Researcher: A lone histidine sits among arginines on the helical face of our target, a type II toxin-antitoxin RelE/ParE family toxin from Pseudomonadota.

The target is: MKPLRFLGTSRNDLRGFPMETRHAVGMELNRVQCGGMPSDWKPMPTVGIGVYELRIRAGGEWRVIYAAKFAEAVYVLHAFQKKDQQTRQSDIDIAKRRYKTLGGPTHA

The starting nanobody is: QVQLVESGGGLVQPGRSLRLSCAASGYTIPIIESAWYRQAPGKQRELVASIFDSGGTYYADSVKGRFTISRDNGKNTVYLQMNSLKPEDTAVYYCNVDFGQYWGQGTQVTVSS

Computed backbone of the complex, before any changes:
């Protein structure tokens, strides 16, 4: 089972999720740590290869963008509430910025 | 460096109680979420209960009214009080913190007549 690492403010951003949503995130991330996929997910190629969005409906539309392609860990890049029909460019840009910190020569 | 150690498991008769403890050490940032999961032989690991830094709690339907999760302020210890135990509660019980960032090794609970 891969360890879980939170980038930037993503761990603290989960405090803003409703209680029911927070426990669902934990269950879904455990599936990802075991090499599986969440119950509801979407690939995020605009962020990077091996990047996915886990999706939760529990009093709103909640999203966690993560990278699972790295052998050393599952990286949580960004956690947010989706307020529009599409994921906002600002949320995509946050995930991209954090993803780029993982791809450097010192990390590989 | 971060370690979670579960204790309090054992063999008990149906209808009895056990209290599990999970002690965290080496954790240098505030814990946002603590949880108990369980895994019976041949089954998937399932969430039993969770508690958040706000004090909010969650329980699986199979344990509501029988189990209580709590935290000891200042000791980084989370507890699971398990009352009215049934054979179906037989499993290895694991604690974790922060949505599965760290996991304990597990403690066996066996409920058998």
């Amino acid at each position: 089972m891969k360890p879980l690492r939170f980038l930037g403010t993503s761990r603290n951003d989960l405090r803003g999720f409703p209680m029911e949503t927070r426990h669902a995130v934990g269950m879904e991330l455990n599936r990802v740590q075991c090499g599986g996929m969440p119950s509801d997910w979407k690939p995020m190629p605009t962020v990077g290869i091996g990047v996915y969005e886990l999706r939760i409906r529990a009093g709103g539309e909640w999203r966690v963008i993560y990278a699972a392609k790295f052998a050393e860990a599952v990286y949580v890049l960004h956690a947010f509430q989706k307020k529009d029909q599409q994921t906002r460019q600002s949320d995509i840009d946050i995930a991209k910025r954090r993803y780029k910190t993982l791809g450097g020569p010192t990390h590989a | 460096q971060v370690q979670l150690v579960e204790s309090g498991g054992g063999l008990v008769q149906p209808g009895r109680s056990l209290r599990l403890s999970c002690a965290a050490s080496g954790y240098t940032i505030p814990i946002i979420e603590s949880a108990w999961y369980r895994q019976a032989p041949g089954k998937q690991r399932e969430l039993v209960a969770s508690i958040f830094d706000s004090g909010g709690t969650y329980y699986a339907d199979s344990v509501k009214g029988r189990f209580t999760i709590s935290r000891d302020n200042g000791k980084n210890t989370v507890y699971l009080q398990m009352n009215s135990l049934k054979p179906e509660d037989t499993a290895v019980y694991y604690c974790n913190v922060d949505f599965g960032q760290y996991w304990g090794q597990g403690t066996q609970v066996t409920v058998s007549s």

Modeller: Every structure and outcome here is predicted, not measured. Numbering is sequential along each chain rather than following an antibody scheme.

Researcher: What does glutamine in place of the nanobody's Asp53 do?

Modeller: It is predicted to diminish binding. This CDR2 aspartate forms a salt bridge with target Arg15, which a neutral amide cannot reproduce. The variant has no reliable pose, so that explanation is an inference.

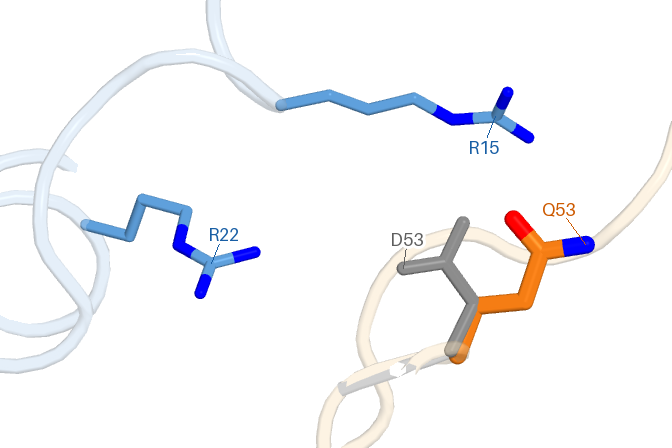
Glutamine (orange) in place of Asp53 (gray), overlaid on the earlier pose, with target Arg15 and Arg22 (blue). The close-ups each come from a single predicted structure, whose polar contacts are dashed; only those that persist from model to model count as bonds in the text.

Researcher: And proline in place of Ile32?

Modeller: Predicted binding diminishes. Ile32 in CDR1 rests against target Arg11 and Arg15. Proline may bend the loop away, though its placement is unresolved.

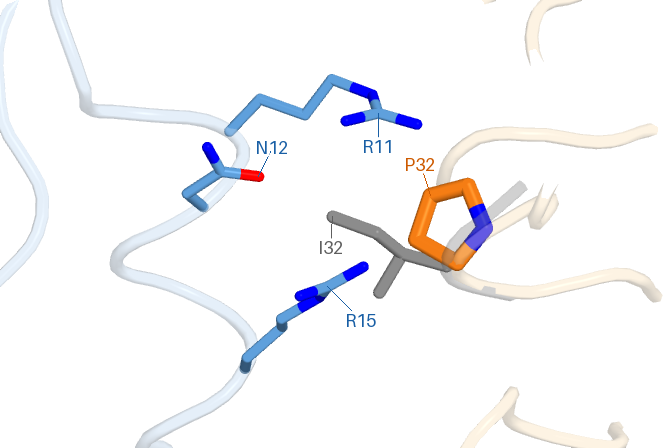
Proline in place of Ile32, overlaid on the earlier pose, with target Arg11 and Arg15.

Researcher: What about valine, alanine and arginine in place of Ile32, Asp53 and Gln101?

Modeller: Together they are expected to diminish binding, leaving no clear pose. Gln101 in CDR3 originally touches target Phe6. Removing an acid and adding positive charge probably suits this arginine-rich surface poorly.

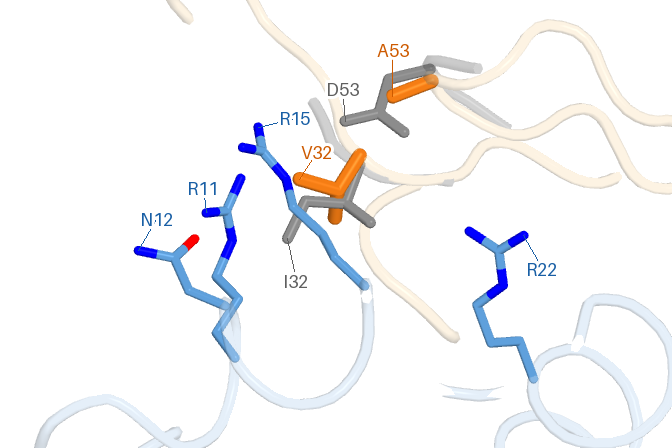
Valine and alanine in place of Ile32 and Asp53, overlaid on the earlier pose, with target Arg11, Arg15 and Arg22.

Researcher: Serine, threonine and serine in place of Ile29, Pro30 and Gly100?

Modeller: These are also predicted to diminish binding, so the start remains the running best. There, Ile29 touches target Arg11, while the Pro30 and Gly100 backbones hydrogen-bond to target Arg11 and Gln33 respectively. The loops may change shape, but the new contacts are uncertain.

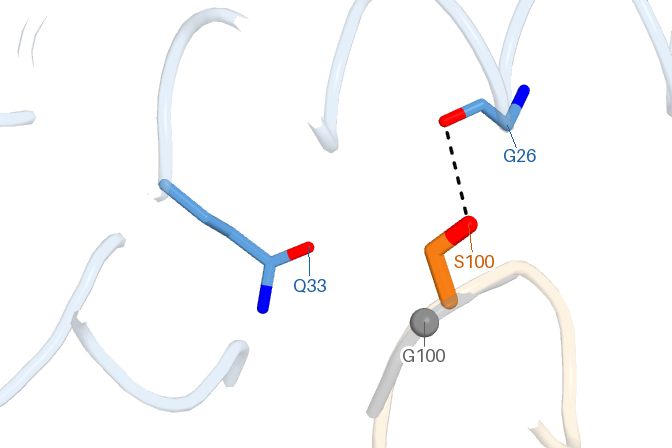
Serine in place of Gly100, with target Gly26 and Gln33.

Researcher: How does tryptophan in place of Tyr58 fare?

Modeller: It is predicted to boost binding greatly, and this design becomes the running best. Either ring at this CDR2 position lies against target His23, but tryptophan adds a hydrogen bond, and its broader surface may fit the histidine better. Framework Tyr37 also gains a hydrogen bond to the backbone of target Met27.

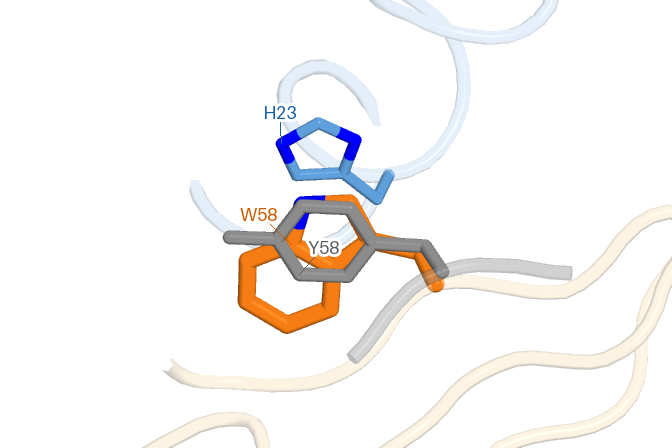
Tryptophan in place of Tyr58, with target His23.

Researcher: Phenylalanine, aspartate and asparagine in place of Ile32, Glu33 and Trp58?

Modeller: Computed binding diminishes sharply, and no dependable pose emerges. Glu33 in CDR1 has no steady contact to lose, whereas Trp58 has target His23. Removing that ring may matter, but this design doesn't isolate it.

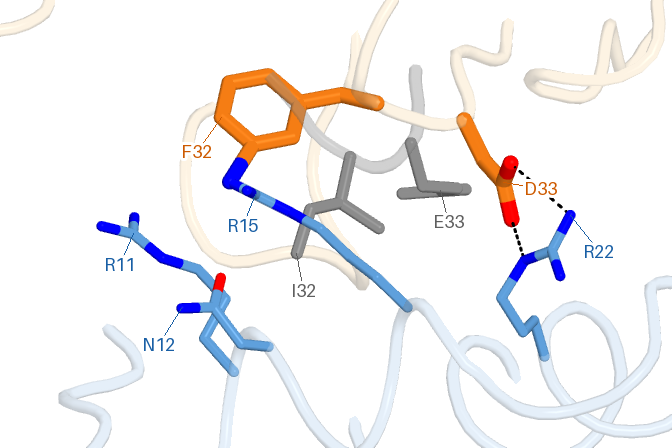
Phenylalanine and aspartate in place of Ile32 and Glu33, with target Arg11, Arg15 and Arg22.

Researcher: What of asparagine, glycine and valine in place of Ile32, Asp53 and Phe99?

Modeller: They are predicted to diminish binding greatly. Phe99 in CDR3 nestles among target Phe6, Leu14, Arg22 and Gly26. The new arrangement is unclear, but the design plausibly gives up both nonpolar packing and a salt bridge.

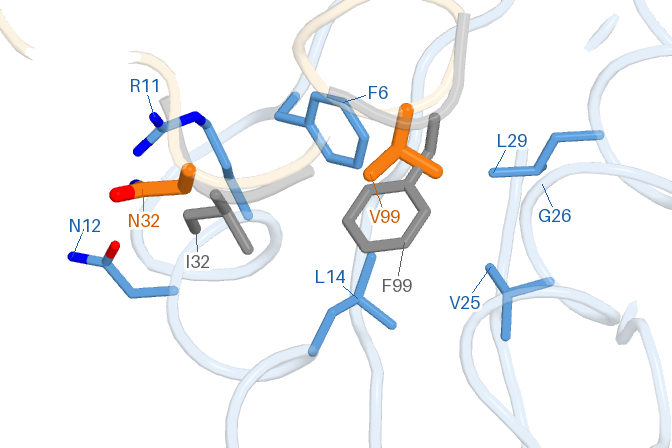
Valine and asparagine in place of Phe99 and Ile32, overlaid on the earlier pose, with target Phe6, Arg11 and Leu14.

Researcher: Phenylalanine, aspartate and tyrosine in place of Ile32, Glu33 and Phe52?

Modeller: Modelled binding is much diminished. Phe52 in CDR2 meets target Met19, Arg22 and His23. Without a trustworthy new pose, the contacts don't explain the loss.

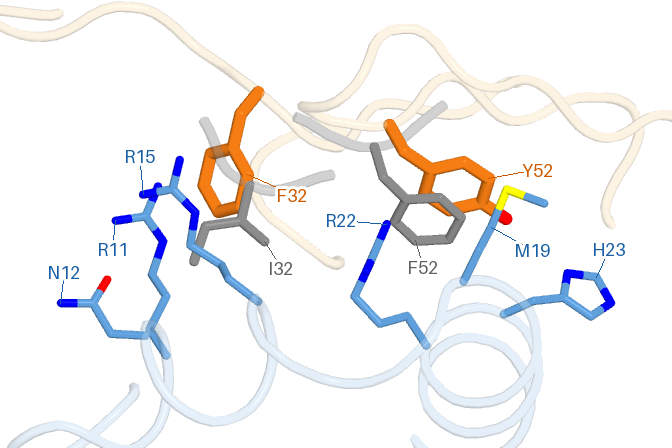
Tyrosine and phenylalanine in place of Phe52 and Ile32, with target Arg15, Met19 and His23.

Researcher: And aspartate in place of Glu33 alone?

Modeller: That is predicted to diminish binding greatly. Unlike glutamate, aspartate touches target Arg22 and forms a salt bridge with it, and CDR3 gains contacts with target Arg11 and Arg15. However, the nanobody's Pro30 and Ile32 lose Arg11, and its Tyr37 loses the bond to target Met27. Those losses may outweigh the gains.

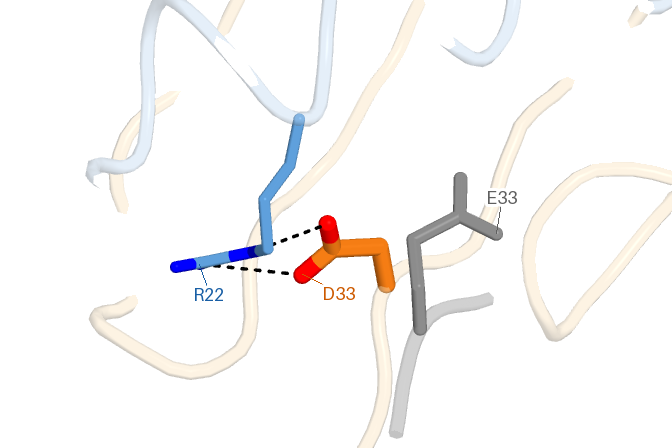
Aspartate in place of Glu33, with target Arg22.

Researcher: What about phenylalanine, aspartate and glutamate in place of Ile32, Glu33 and Gln101?

Modeller: This design is predicted to boost binding, and all three substitutions join Trp58 in the running best. Phe32 lies against target Arg15 and Arg22, leaving Arg11, and Asp33 pairs with Arg22. Glu101 still touches target Phe6 and adds a salt bridge to Arg11. The nanobody's Asp98 and Phe99 gain Arg15, while its Ile29 and Pro30 release Arg11 and its Tyr37 loses a bond to the backbone of target Gly26.

Glu101 may compensate for CDR1 leaving Arg11, which would fit the earlier Asp33 designs, but its effect is not isolated.

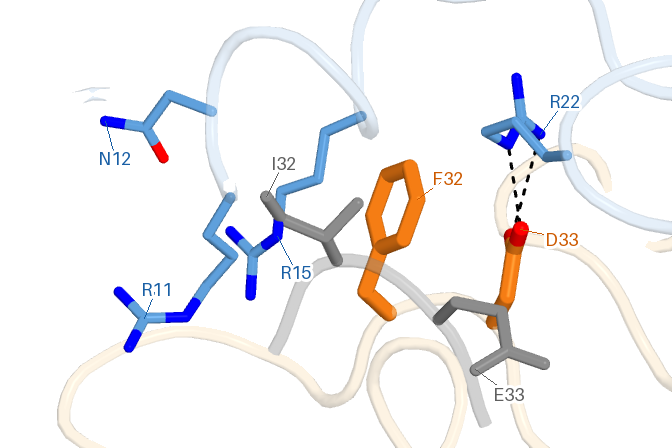
Phenylalanine and aspartate in place of Ile32 and Glu33, with target Arg11, Arg15 and Arg22.

Researcher: Tyrosine, serine and glutamate in place of Phe32, Phe52 and Asp98?

Modeller: Expected binding diminishes steeply. Tyr32 loses target Arg22, and Ser52 keeps target Met19 but loses His23. Glu98 retains the salt bridge to target Arg15 and touches Arg11, so reduced aromatic packing seems a likelier cause than charge.

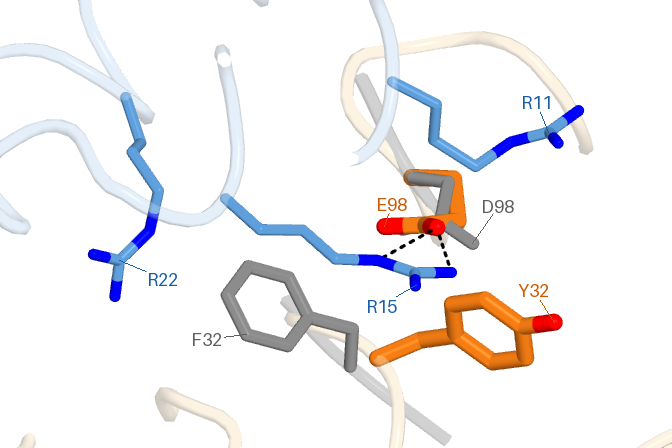
Glutamate and tyrosine in place of Asp98 and Phe32, with target Arg11, Arg15 and Arg22.

Researcher: Lysine, valine and methionine in place of Phe32, Asp98 and Phe99?

Modeller: The trio is predicted to diminish binding severely, with no settled pose. All three original residues contact target Arg15. Losing two rings and an acid there, while adding positive charge, is probably unfavorable.

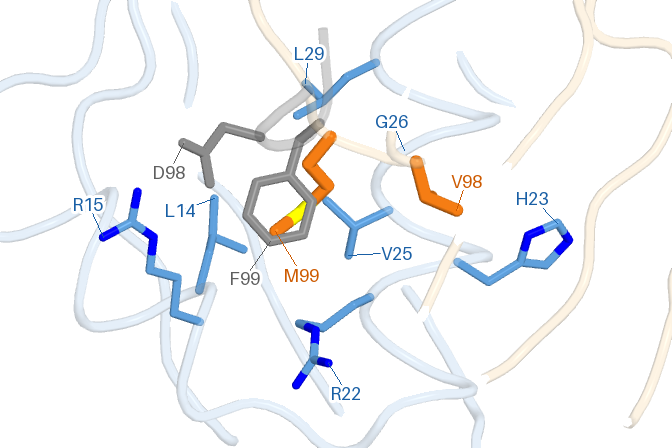
Methionine and valine in place of Phe99 and Asp98, with target Leu14, Arg15 and Arg22.

Researcher: What does leucine in place of Phe99 do?

Modeller: It greatly diminishes predicted binding. Leucine keeps target Leu14 and Arg22 but misses Phe6, Arg15 and Gly26, and framework Trp103 loses its hydrogen bond to target Gln33. Being nonpolar seems insufficient without the ring's breadth.

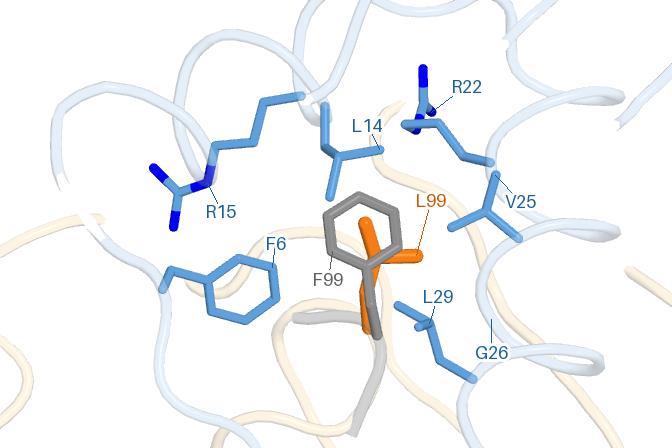
Leucine in place of Phe99, with target Phe6, Leu14, Arg15, Arg22 and Gly26.

Researcher: And asparagine in place of Trp58?

Modeller: Binding is predicted to diminish sharply. Asparagine still touches target His23, but presumably covers less of it. Elsewhere, Asp33 loses its packing against target Arg22, and Phe99 parts from target Gly26.

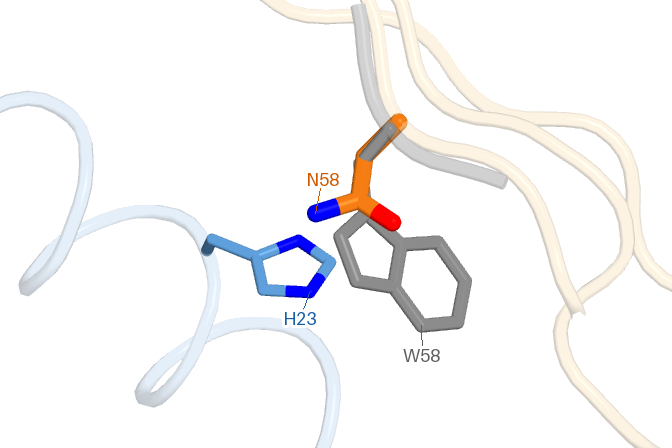
Asparagine in place of Trp58, with target His23.

Researcher: Tyrosine, alanine and asparagine in place of Phe52, Ser54 and Trp58?

Modeller: These are predicted to diminish binding, though less than Asn58 alone. Tyr52 keeps target Met19 and His23 and adds a hydrogen bond to the histidine, which Asn58 also touches. Ala54 loses serine's glancing contact with target Met19. The new bond may partly offset the missing tryptophan, but Ala54 could also contribute.

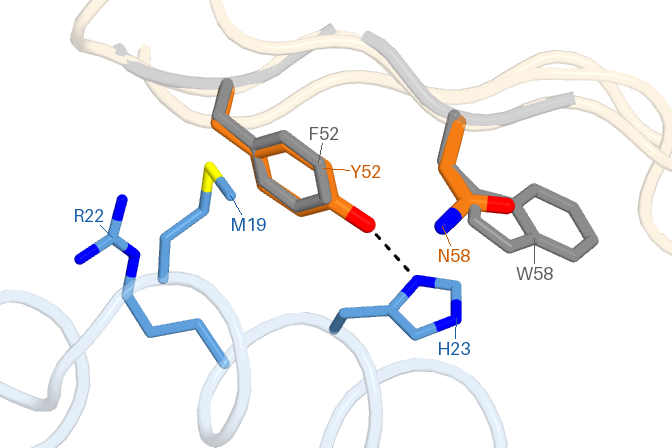
Tyrosine and asparagine in place of Phe52 and Trp58, with target Met19, Arg22 and His23.

Researcher: How about tyrosine in place of Phe32 by itself?

Modeller: Computed binding diminishes. The ring keeps target Arg15 but loses Arg22, suggesting that the added hydroxyl disturbs its fit against the pair.

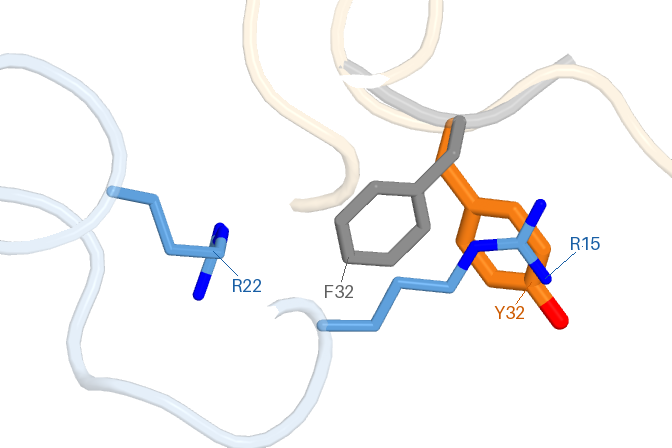
Tyrosine in place of Phe32, with target Arg15 and Arg22.

Researcher: Asparagine in place of Tyr102?

Modeller: This substitution is predicted to diminish binding greatly. The CDR3 tyrosine only grazes target Arg11, and asparagine makes no lasting contact. Yet neighboring Trp103 loses target Asn30 and Gln33, although framework Arg45 gains a backbone hydrogen bond to Asn30. Tyr102 may help hold the loop in shape.

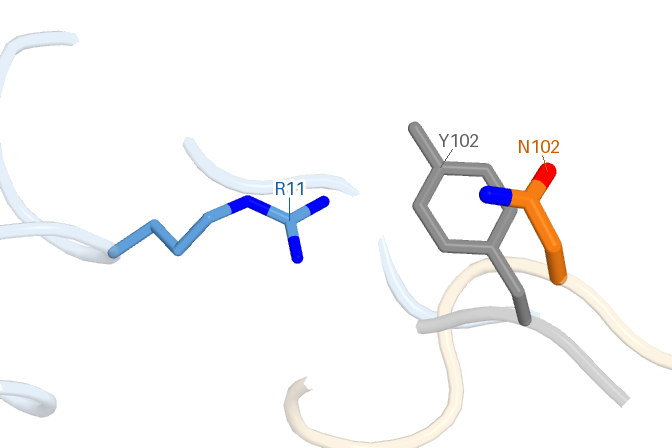
Asparagine in place of Tyr102, with target Arg11.

Researcher: And isoleucine in place of Asp33?

Modeller: Predicted binding is greatly diminished. The salt bridge to target Arg22 disappears, and isoleucine merely brushes target Asn30. The nanobody shifts, gaining CDR1 contacts with target Leu14 and Arg15 while its Tyr37, Arg45 and Leu47 lose their former partners. The charge pair probably helps set its orientation.

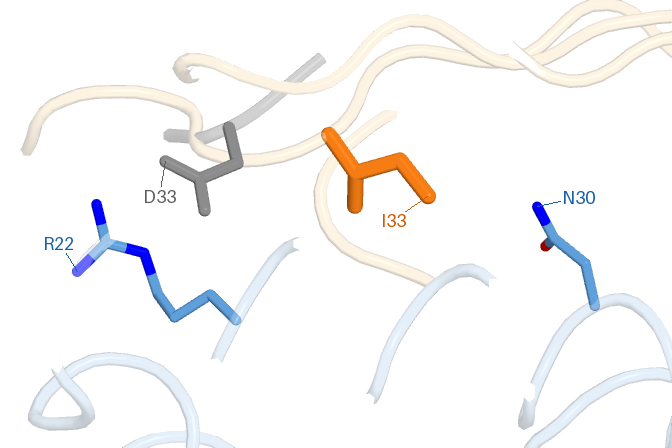
Isoleucine in place of Asp33, with target Arg22 and Asn30.

Researcher: Which design is best overall?

Modeller: The one carrying Phe32, Asp33, Trp58 and Glu101. Together they are predicted to boost binding greatly over the start, with a confidently modelled interface.

Its sequence is: QVQLVESGGGLVQPGRSLRLSCAASGYTIPIFDSAWYRQAPGKQRELVASIFDSGGTWYADSVKGRFTISRDNGKNTVYLQMNSLKPEDTAVYYCNVDFGEYWGQGTQVTVSS

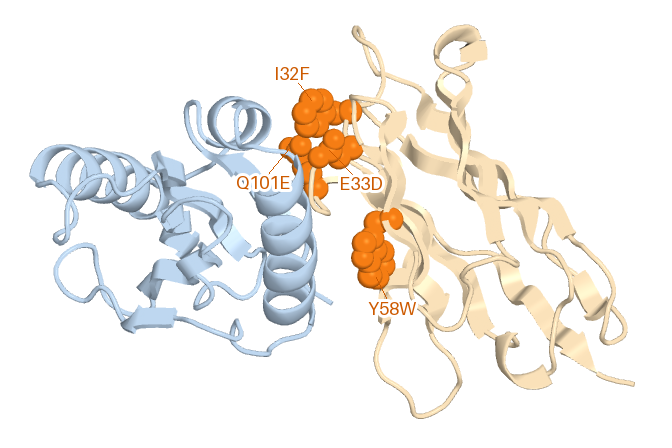
The final complex, with the target pale blue, the nanobody pale orange and side chains that differ from the start as orange spheres.

Researcher: What does this target want from a binder?

Modeller: The predictions favor acids facing its arginines: the nanobody's Asp33, Asp98 and Glu101 pair with target Arg22, Arg15 and Arg11 respectively. They also favor broad rings, with Phe32 against target Arg15 and Arg22, Phe99 by target Phe6 and Leu14, and Phe52 and Trp58 at target His23. Framework Tyr37, Arg45, Leu47 and Trp103, along with the Gly100 backbone, cover target Met1, Met27, Asn30 and Gln33.

They disfavor smaller side chains at nanobody positions 58, 99 and 102, a hydroxyl on Phe32, and isoleucine at 33. A new salt bridge is no guarantee either: Asp33 is disfavored alone, yet belongs to the best design alongside Phe32 and Glu101.